# A nanobody against the small heat shock domain of hspJ

A phenylalanine is the most distinctive residue of this site on hspJ, a small heat shock protein from *Dictyostelium discoideum*. It lies on the β-strands of the sHSP domain, near a second phenylalanine and among lysines and smaller polar residues. All structures and effects on binding described here are inferred by computation, not observed in experiments.

Target sequence: SKFTSLNPKLKIQETPNQYQIKALIPLNFNKEEISVNVKNNRLIISAFKEIKFENQEKTKLTKFEKYQKTINVSNKNLDFSSIKAQFKDNTLTITIFKQSFEKEIKINIE

Starting nanobody: QVQLQESGGGLVQAGGSLRLSCAASGSISSDAYMGWYRQAPGKQREFVAISFGTTKHPAGSVKGRFTISRDNAKNTVYLQMNSLEPEDTAVYYCNVFVNDRDYWGQGTQVTVSA

Backbone model:
């Protein structure tokens, strides 16, 4: 297998059979605030939340936290129906199997 | 690189309306966050509204008065500001957030007089 690291917070492992991404998500996000989507051969990891707080004058204020990583998966021959995601210890692990090309096609002669 | 061009700011009386526009140049995917922040003198920059995909999320302080919209074909985000109050006076900044990077416009002044 071959490890491809884009930075310390994102690790990609590709083998002949699968493609795996491990993303370290900022500590302020919970699983329910994270989404994983595939669009136009891109894997998009997104998170956002609104944080409410008060300043010294008891005024209620809002802060918006956001995170996004986009990974191009073109030319990886992936079966996106196989995609699975697990979030544990602030690490999002996404596993996608590569498509099988073994299939039998019977040609009818007329 | 994303370059942002804001327009639509100005002076308006309380109760009035303004529409801000921000056109983004360069290649922006439809999955980018586009939105608005504002900063009043002596205050921290605060979130106003954001759009990404089909999601539109105004800050609670402006809900019902401000509406964000987006034209992906023009890479442009809009902020319709209604029922303006003097407390809305601030420099309004366009923001694009994509692939963990923020891009900011120069800001446009909105002044709401009593």
């Amino acid at each position: 297998s071959k490890f491809t690291s884009l930075n310390p917070k994102l690790k990609i492992q590709e083998t002949p059979n699968q493609y795996q991404i491990k993303a370290l998500i900022p500590l302020n996000f919970n699983k329910e605030e994270i989404s994983v989507n595939v669009k136009n051969n891109r894997l998009i990891i997104s998170a956002f939340k609104e944080i409410k707080f008060e300043n010294q004058e008891k005024t209620k204020l809002t802060k918006f936290e956001k995170y996004q990583k986009t990974i191009n998966v073109s030319n990886k021959n992936l079966d996106f129906s196989s995609i699975k995601a697990q979030f544990k210890d602030n690490t999002l692990t996404i596993t996608i199997f590569k498509q099988s090309f073994e299939k039998e096609i019977k040609i009818n002669i007329e | 690189q994303v370059q942002l061009q804001e327009s639509g700011g100005g002076l308006v009386q309380a109760g009035g309306s303004l529409r801000l526009s921000c056109a983004a140049s360069g290649s922006i995917s439809s999955d980018a966050y586009m939105g608005w922040y504002r900063q009043a003198p002596g205050k921290q920059r605060e979130f106003v509204a954001i759009s990404f995909g089909t999601t539109k999320h105004p800050a609670g302080s402006v809900k019902g008065r401000f509406t964000i919209s987006r034209d992906n074909a023009k890479n442009t985000v809009y902020l319709q500001m209604n029922s303006l109050e003097p407390e809305d006076t601030a420099v309004y900044y366009c923001n694009v957030f994509v692939n963990d990077r923020d891009y900011w416009g120069q800001g446009t002044q909105v002044t709401v007089s009593a």

Numbering is sequential along each chain and follows no antibody scheme. Every mutation is in the nanobody, and each step is compared with the baseline, the best design up to that point.

## 1. Y33D and I50L

Tyr33 in CDR1 rests against the target's Phe48 and Gln68, and Ile50 in CDR2 against its Phe64. With both replaced, the nanobody is less likely to bind, by the model, and the baseline stays. No reliable pose emerges. A charged aspartate is probably a poor partner for Phe48, though the leucine may share the blame.

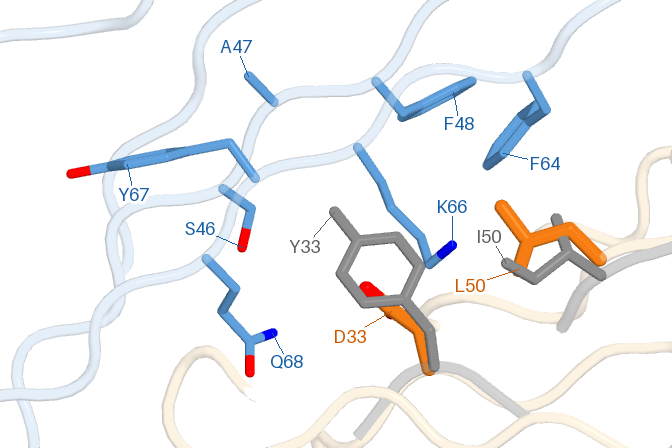
Y33D and I50L overlaid on the earlier pose near Phe48, Phe64 and Gln68, with old side chains gray, new ones orange and target residues blue. Dashes in these pictures mark polar contacts in a single prediction; only those that persist from model to model count as bonds in the text.

## 2. Y33F and F97D

Tyr33 loses its hydroxyl, and aspartate replaces CDR3's Phe97, which lies along the target's Lys66, Tyr67 and Gln68. The model finds binding about as likely as before, so neither mutation is kept. Phe33 now covers those three target residues, and Asp97 forms a salt bridge with Lys66. New packing appears elsewhere, but hydrogen bonds from the nanobody's Tyr37 and Asp100 disappear, so gains and losses may cancel.

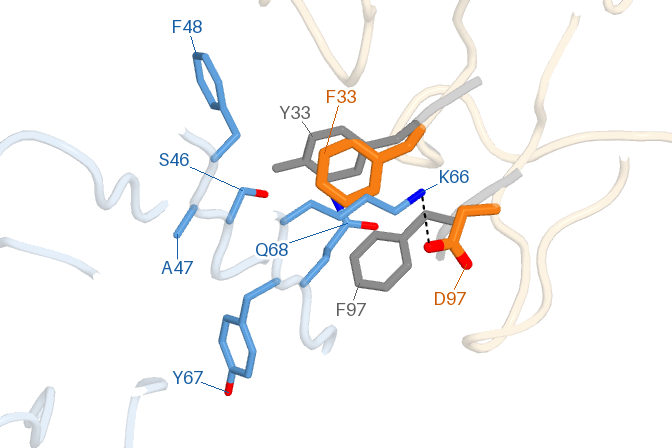
Y33F and F97D beside the target's Phe48, Lys66, Tyr67 and Gln68.

## 3. F52S and F97T

Two rings give way to small hydroxyl side chains: Phe52 in CDR2, which touches the target's Phe48, and Phe97, on its Lys66 to Gln68 stretch. By the model, this variant is less likely to bind, and it is dropped. Its placement is uncertain, plausibly because too much packing surface goes at once.

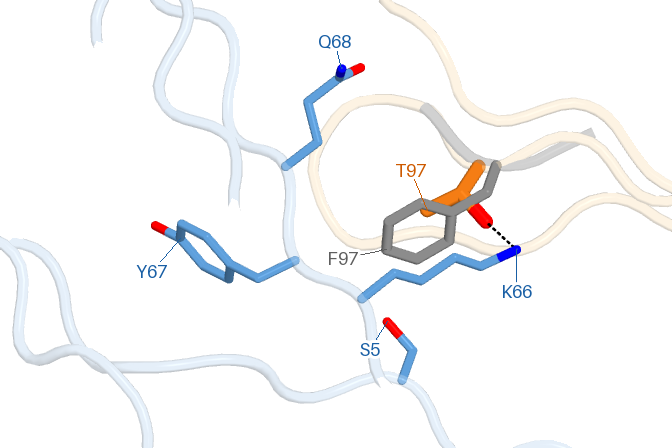
F97T near the target's Lys66, Tyr67 and Gln68.

## 4. Y33F and N99D

Tyr33, against the target's Phe48 and Gln68, again becomes phenylalanine. Asn99 in CDR3 bonds through its backbone to the target's Gln68 and through its side chain to the backbone of Thr70. The pair makes the nanobody more likely to bind, by the model, and both mutations enter the baseline.

Asp99 keeps both hydrogen bonds. Phe33 settles on the target's Ser46 and Phe48, and Phe52 also reaches Ser46. A less polar ring may fit this patch better, and an added negative charge may suit the lysine-rich strand, but this step cannot separate the two.

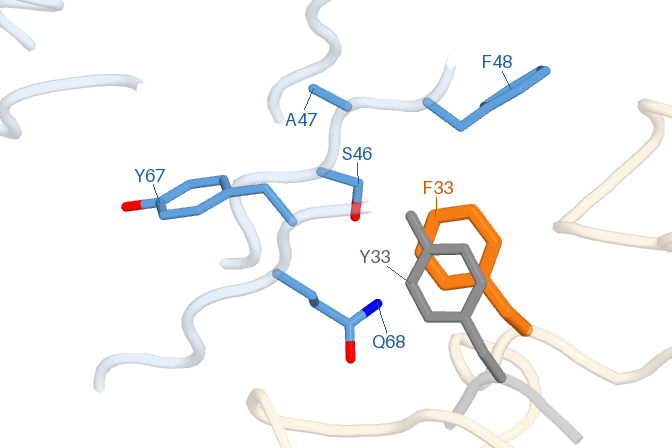
Y33F beside the target's Ser46, Phe48 and Gln68.

## 5. H57K and F97Y

His57 in CDR2 hydrogen-bonds to the target's Glu50 and touches Phe64, while Phe97 lies on Lys66 and Tyr67. Binding becomes less likely in the model, and the baseline holds. Tyr97 keeps the same partners, but Lys57 only grazes Glu50 and Phe64, and Asp99 loses its backbone bond to Gln68. A flexible lysine may replace a compact ring poorly, even with a glutamate nearby.

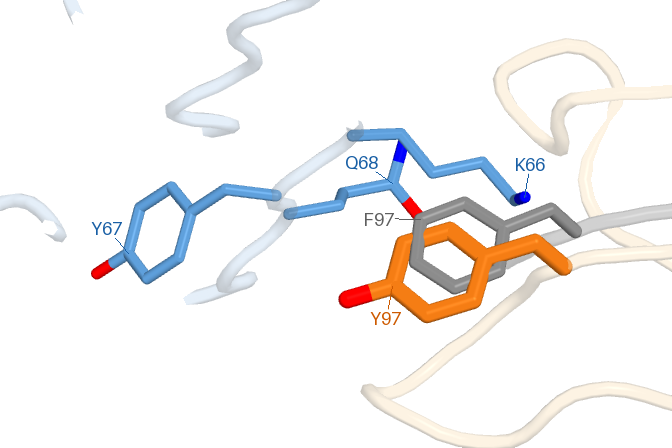
F97Y against the target's Lys66, Tyr67 and Gln68.

## 6. I50F and F52T

CDR2 gains a ring at Ile50, which contacts the target's Phe64, and gives one up at Phe52, which covers Ser46 and Phe48. The modelled chance of binding is essentially unchanged, and the pair is not adopted. Phe50 only brushes the target's Lys66, Thr52 hardly reaches Phe48, and His57 loses its bond to Glu50. These thinner contacts do not explain the even result.

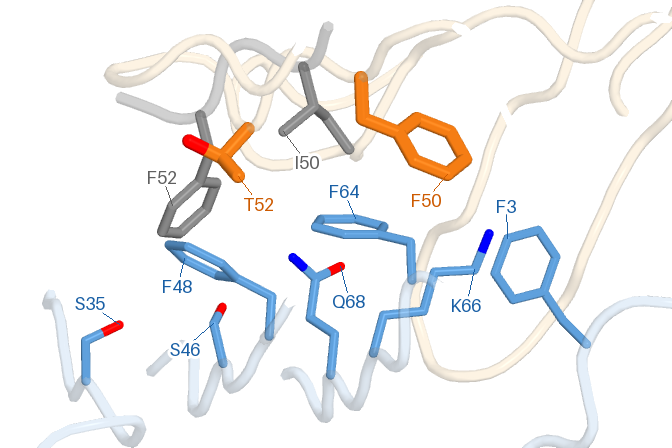
I50F and F52T near the target's Ser46, Phe48, Phe64 and Lys66.

## 7. D31W and F33D

Asp31 in CDR1 forms a salt bridge with the target's Arg42, touches Ile44 and bonds through its backbone to Gln68. Phe33 sits on the target's Ser46 and Phe48. The double mutant is far less likely to bind, by the model, and is discarded. It has no dependable pose. The likely problem is mismatch at both positions: bulk where a charge pair was, and charge where a ring was.

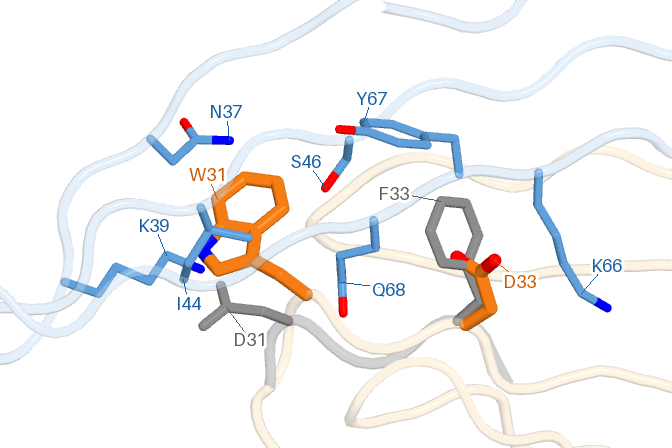
D31W and F33D overlaid on the earlier pose, near the target's Lys39, Ile44, Ser46 and Gln68.

## 8. D31W and F33Y

Tryptophan again replaces Asp31, the partner of the target's Arg42, Ile44 and Gln68, while Phe33, on Ser46 and Phe48, reverts to tyrosine. The model rates this version less likely to bind, leaving the baseline in place. The pose is again unresolved, but the setback is smaller than in step 7, suggesting that position 33 tolerates tyrosine better than aspartate.

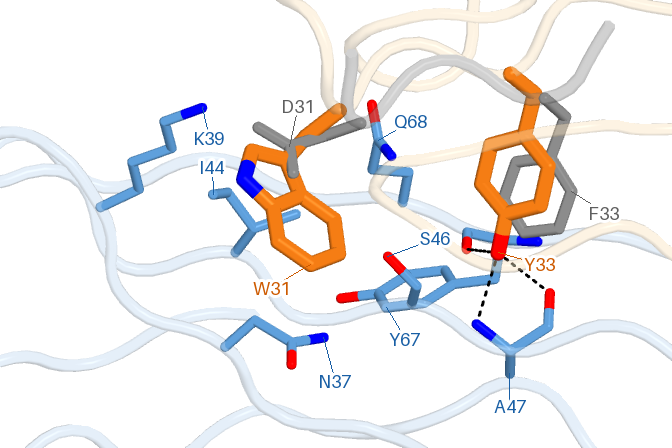
F33Y and D31W near the target's Lys39, Ile44, Ser46 and Gln68.

## 9. F33Y

Only a hydroxyl is added to Phe33, the ring on the target's Ser46 and Phe48. The nanobody is less likely to bind, by the model, so phenylalanine stays.

Tyr33 hydrogen-bonds to the target backbone at Ala47 and Tyr67 and lies against Phe64, Lys66 and Gln68, while Phe52 loses Ser46. The new bonds may not repay the cost of burying a hydroxyl and shifting the ring. This single mutation supports a real role for Phe33 in step 4. Because a pose survives, it also points to Trp31 as the reason step 8 lacks one.

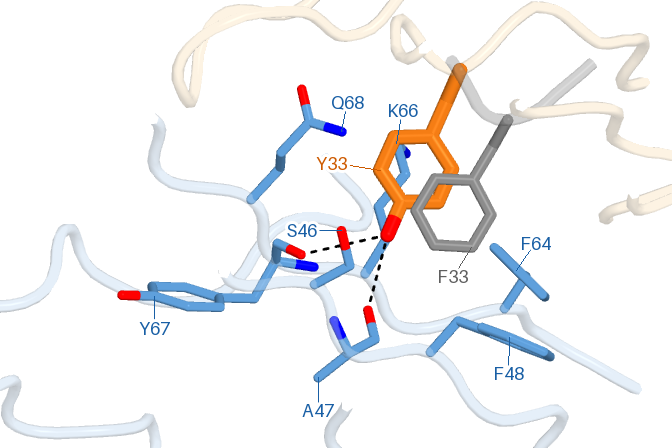
F33Y among the target's Ala47, Phe48, Phe64, Lys66, Tyr67 and Gln68.

## 10. G53R

Gly53 in CDR2 has no side chain and no lasting contact with the target. With arginine there, the design is far more likely to bind, by the model, and G53R joins the baseline. Arg53 hydrogen-bonds to the target's Asn37, and Asp100 gains packing against Lys69. The long side chain appears to span a gap and anchor the loop to another part of the sheet.

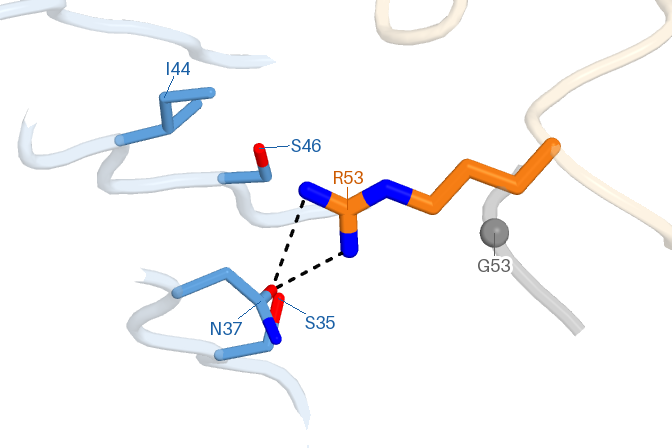
G53R near the target's Ser35, Asn37, Ile44 and Ser46.

## 11. S29D and D100N

Ser29 in CDR1 has no stable partner. Asp100 in CDR3 pairs backbone to backbone with the target's Gln68, and both packs and forms a salt bridge with Lys69. Moving the charge leaves binding less likely in the model, and neither mutation is kept. Asp29 gains a salt bridge with the target's Arg42, while Asn100 holds Gln68 but releases Lys69. The new charge pair may be worth less than the old one.

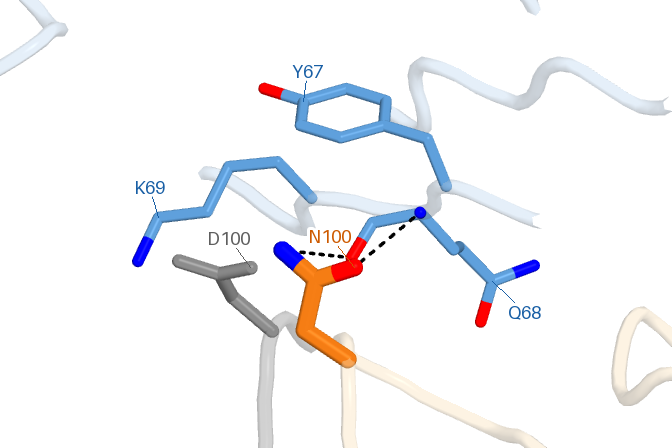
D100N beside the target's Tyr67, Gln68 and Lys69.

## 12. I50F and P58K

Ile50 touches the target's Phe64, whereas Pro58, also in CDR2, makes no regular contact. By the model, the resulting nanobody is less likely to bind, so the baseline stands. Phe50 reaches both Phe48 and Phe64 on the target, Lys58 skims Glu50, and Arg53 gains a bond to Ser35. The added contacts do not account for the decline, and losing proline's rigidity is one possible cause.

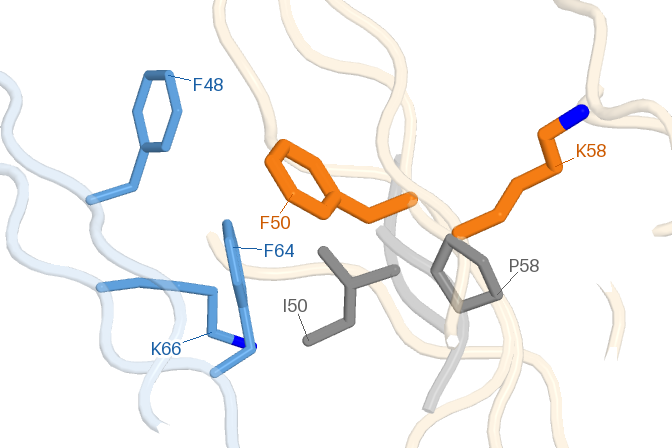
I50F and P58K with the target's Phe48, Phe64 and Lys66.

## 13. F33W and D99T

In this baseline Phe33 nestles against the target's Phe48, Phe64 and Lys66, and Asp99 bonds to Gln68 and the Thr70 backbone. The two mutations make binding far less likely, by the model, and are set aside. No trustworthy pose remains. Tryptophan may be too large for the space, and threonine lacks aspartate's charge and reach, so either could be responsible.

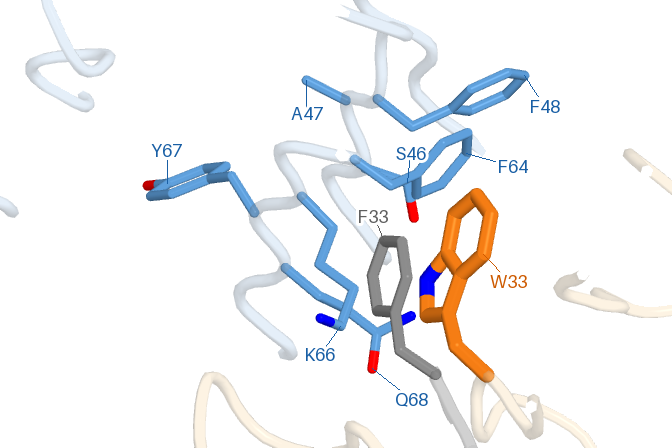
F33W near the target's Phe48, Phe64, Lys66 and Gln68.

## 14. P58H

Pro58, with no persistent target contact, changes on its own. The model judges the histidine variant less likely to bind, and proline remains. His58 finds no steady partner either, so contacts offer no explanation. Together with step 12, this suggests that proline helps indirectly, perhaps by holding the end of CDR2 in shape.

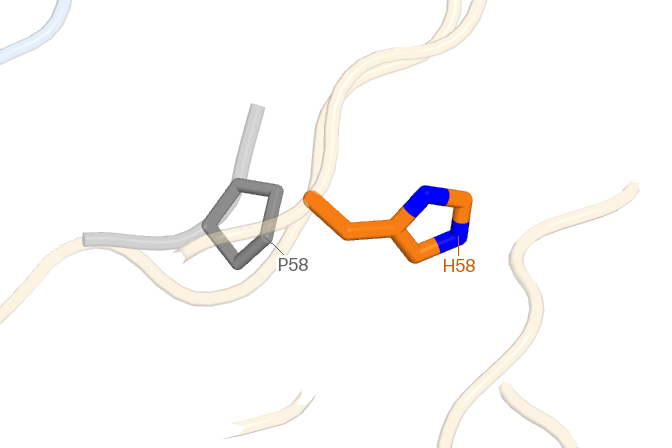
P58H, with no target residue close enough to be drawn.

## 15. F97E and D99N

Phe97, lying on the target's Lys66 and Tyr67, becomes glutamate, and Asp99, bonded to Gln68 and Thr70, returns to asparagine. This design is far less likely to bind, by the model, and is not retained. It cannot be placed with confidence. Step 2 tolerates an acid at 97 and the starting design carries Asn99, so the trouble may lie in glutamate's extra length or in the combination.

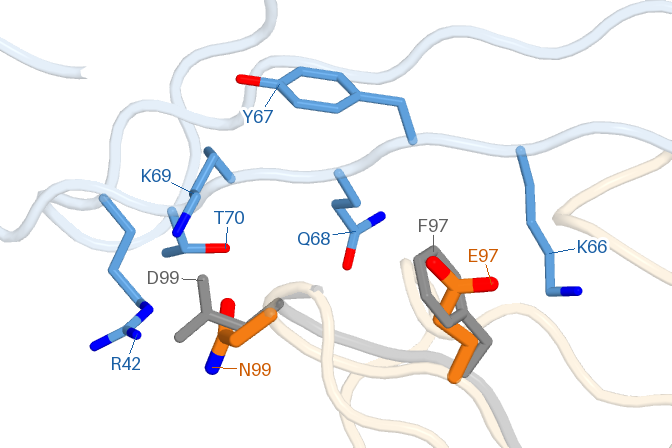
F97E and D99N overlaid on the earlier pose, along the target's Lys66 to Thr70.

## 16. F33Q and D99Q

Glutamine replaces both Phe33, which contacts the target's Phe48, Phe64 and Lys66, and Asp99, which holds Gln68 and Thr70. Modelled binding is far less likely, and the baseline is unchanged. There is no credible pose to inspect. Flexible amides probably reproduce neither the ring's packing nor the short carboxylate's geometry, though their separate costs are unknown.

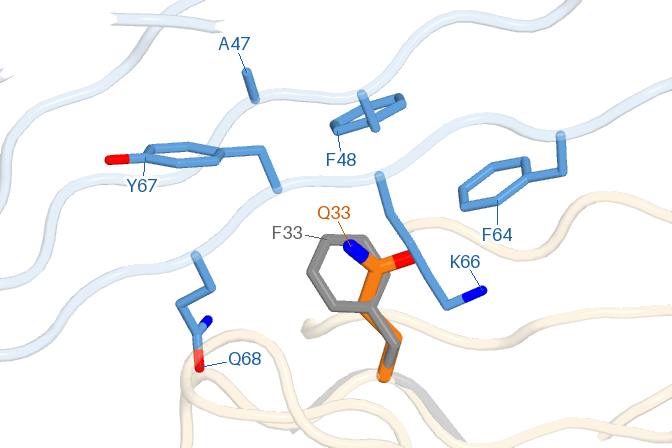
F33Q overlaid on the earlier pose, near the target's Phe48, Phe64 and Lys66.

## 17. R53Q

Arg53, hydrogen-bonded to the target's Asn37, becomes a shorter, neutral residue. The nanobody is then less likely to bind, by the model, so arginine stays. Gln53 makes only glancing contact with Asn37. Since glycine and glutamine both fall short, arginine's reach, and possibly its charge, seems to matter.

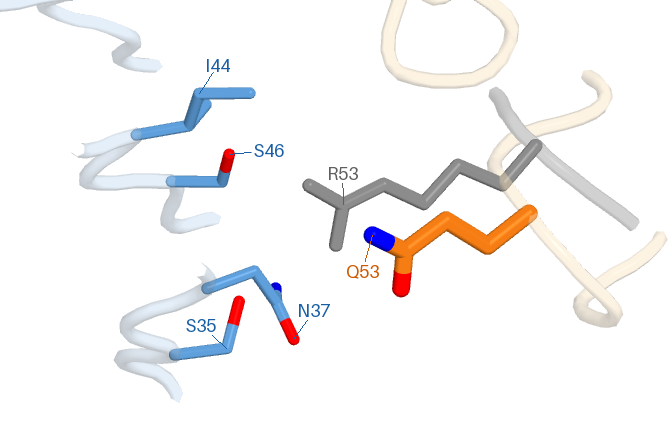
R53Q near the target's Ser35, Asn37 and Ser46.

## 18. D99S

Asp99 alone is mutated, where it bonds to the target's Gln68 and the backbone of Thr70. By the model, serine makes binding less likely, and aspartate is kept. Ser99 preserves the backbone bond to Gln68 and still bonds to Thr70, though no longer to its backbone. Phe33 also trades the target's Phe64 for Ser46. Aspartate's particular geometry, or its charge near Lys69, probably adds something a hydroxyl cannot.

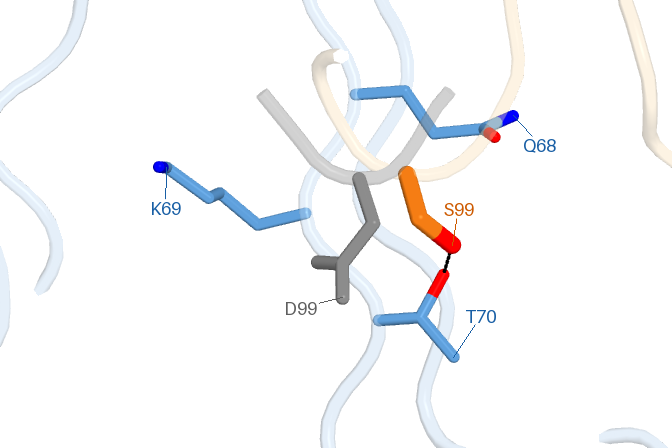
D99S beside the target's Gln68, Lys69 and Thr70.

## 19. D99V and D102S

Two CDR3 acids are replaced: Asp99, bonded to the target's Gln68 and Thr70, and Asp102, only lightly touching Lys66. The variant is far less likely to bind, by the model, and is rejected. Val99 keeps the backbone bond to Gln68, but its side chain cannot bond to Thr70, and Ser102 stays marginal. Arg53 also loses the target's Asn37, and His57 loses Phe48. Removing two negative charges beside a lysine-rich strand may loosen the whole interface.

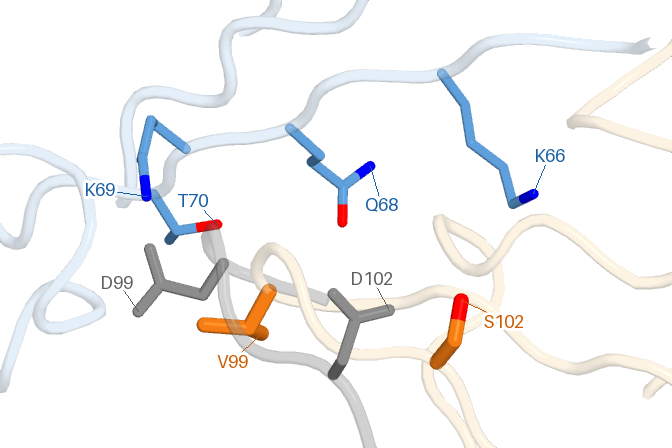
D99V and D102S near the target's Lys66, Gln68, Lys69 and Thr70.

## The resulting design

The best design is the baseline from step 10, carrying Y33F, G53R and N99D. By the model, it is far more likely to bind than the starting nanobody, although its predicted interface is only moderately confident.

Final nanobody: QVQLQESGGGLVQAGGSLRLSCAASGSISSDAFMGWYRQAPGKQREFVAISFRTTKHPAGSVKGRFTISRDNAKNTVYLQMNSLEPEDTAVYYCNVFVDDRDYWGQGTQVTVSA

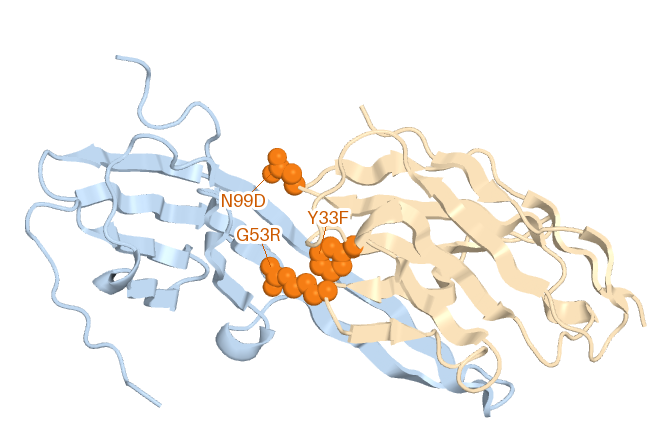
The whole final complex, with the target pale blue, the nanobody pale orange and the side chains that differ from the start as orange spheres.

## What this target wants

The predictions favor a nonpolar center over the target's Phe48 and Phe64, supplied by the nanobody's Phe33, Phe47, Ile50, Phe52 and His57. At 33, phenylalanine does better than tyrosine. Phe97 extends the packing onto the target's Lys66 and Tyr67, though one paired mutation tolerates aspartate there, just as another tolerates Phe50 with Thr52.

Around this center, they favor well-placed polar side chains. Position 53 calls for arginine, long enough to reach the target's Asn37. In CDR3, Asp99 and Asp100 both hold the target's Gln68 through their backbones, while their side chains engage Thr70 and Lys69, respectively. In CDR1, Ser30 and Asp31 meet the target's Lys39, and framework Tyr37 bonds to its Lys66.

The predictions argue against tryptophan at 31, removing the acids at 99 or 100, and replacing Pro58. Variants with aspartate, glutamine or tryptophan at 33 all fare poorly, though always alongside a second mutation. Extra contacts alone are a weak guide: a salt bridge from Asp102 to the target's Lys66 appears in several variants that the model finds less likely to bind.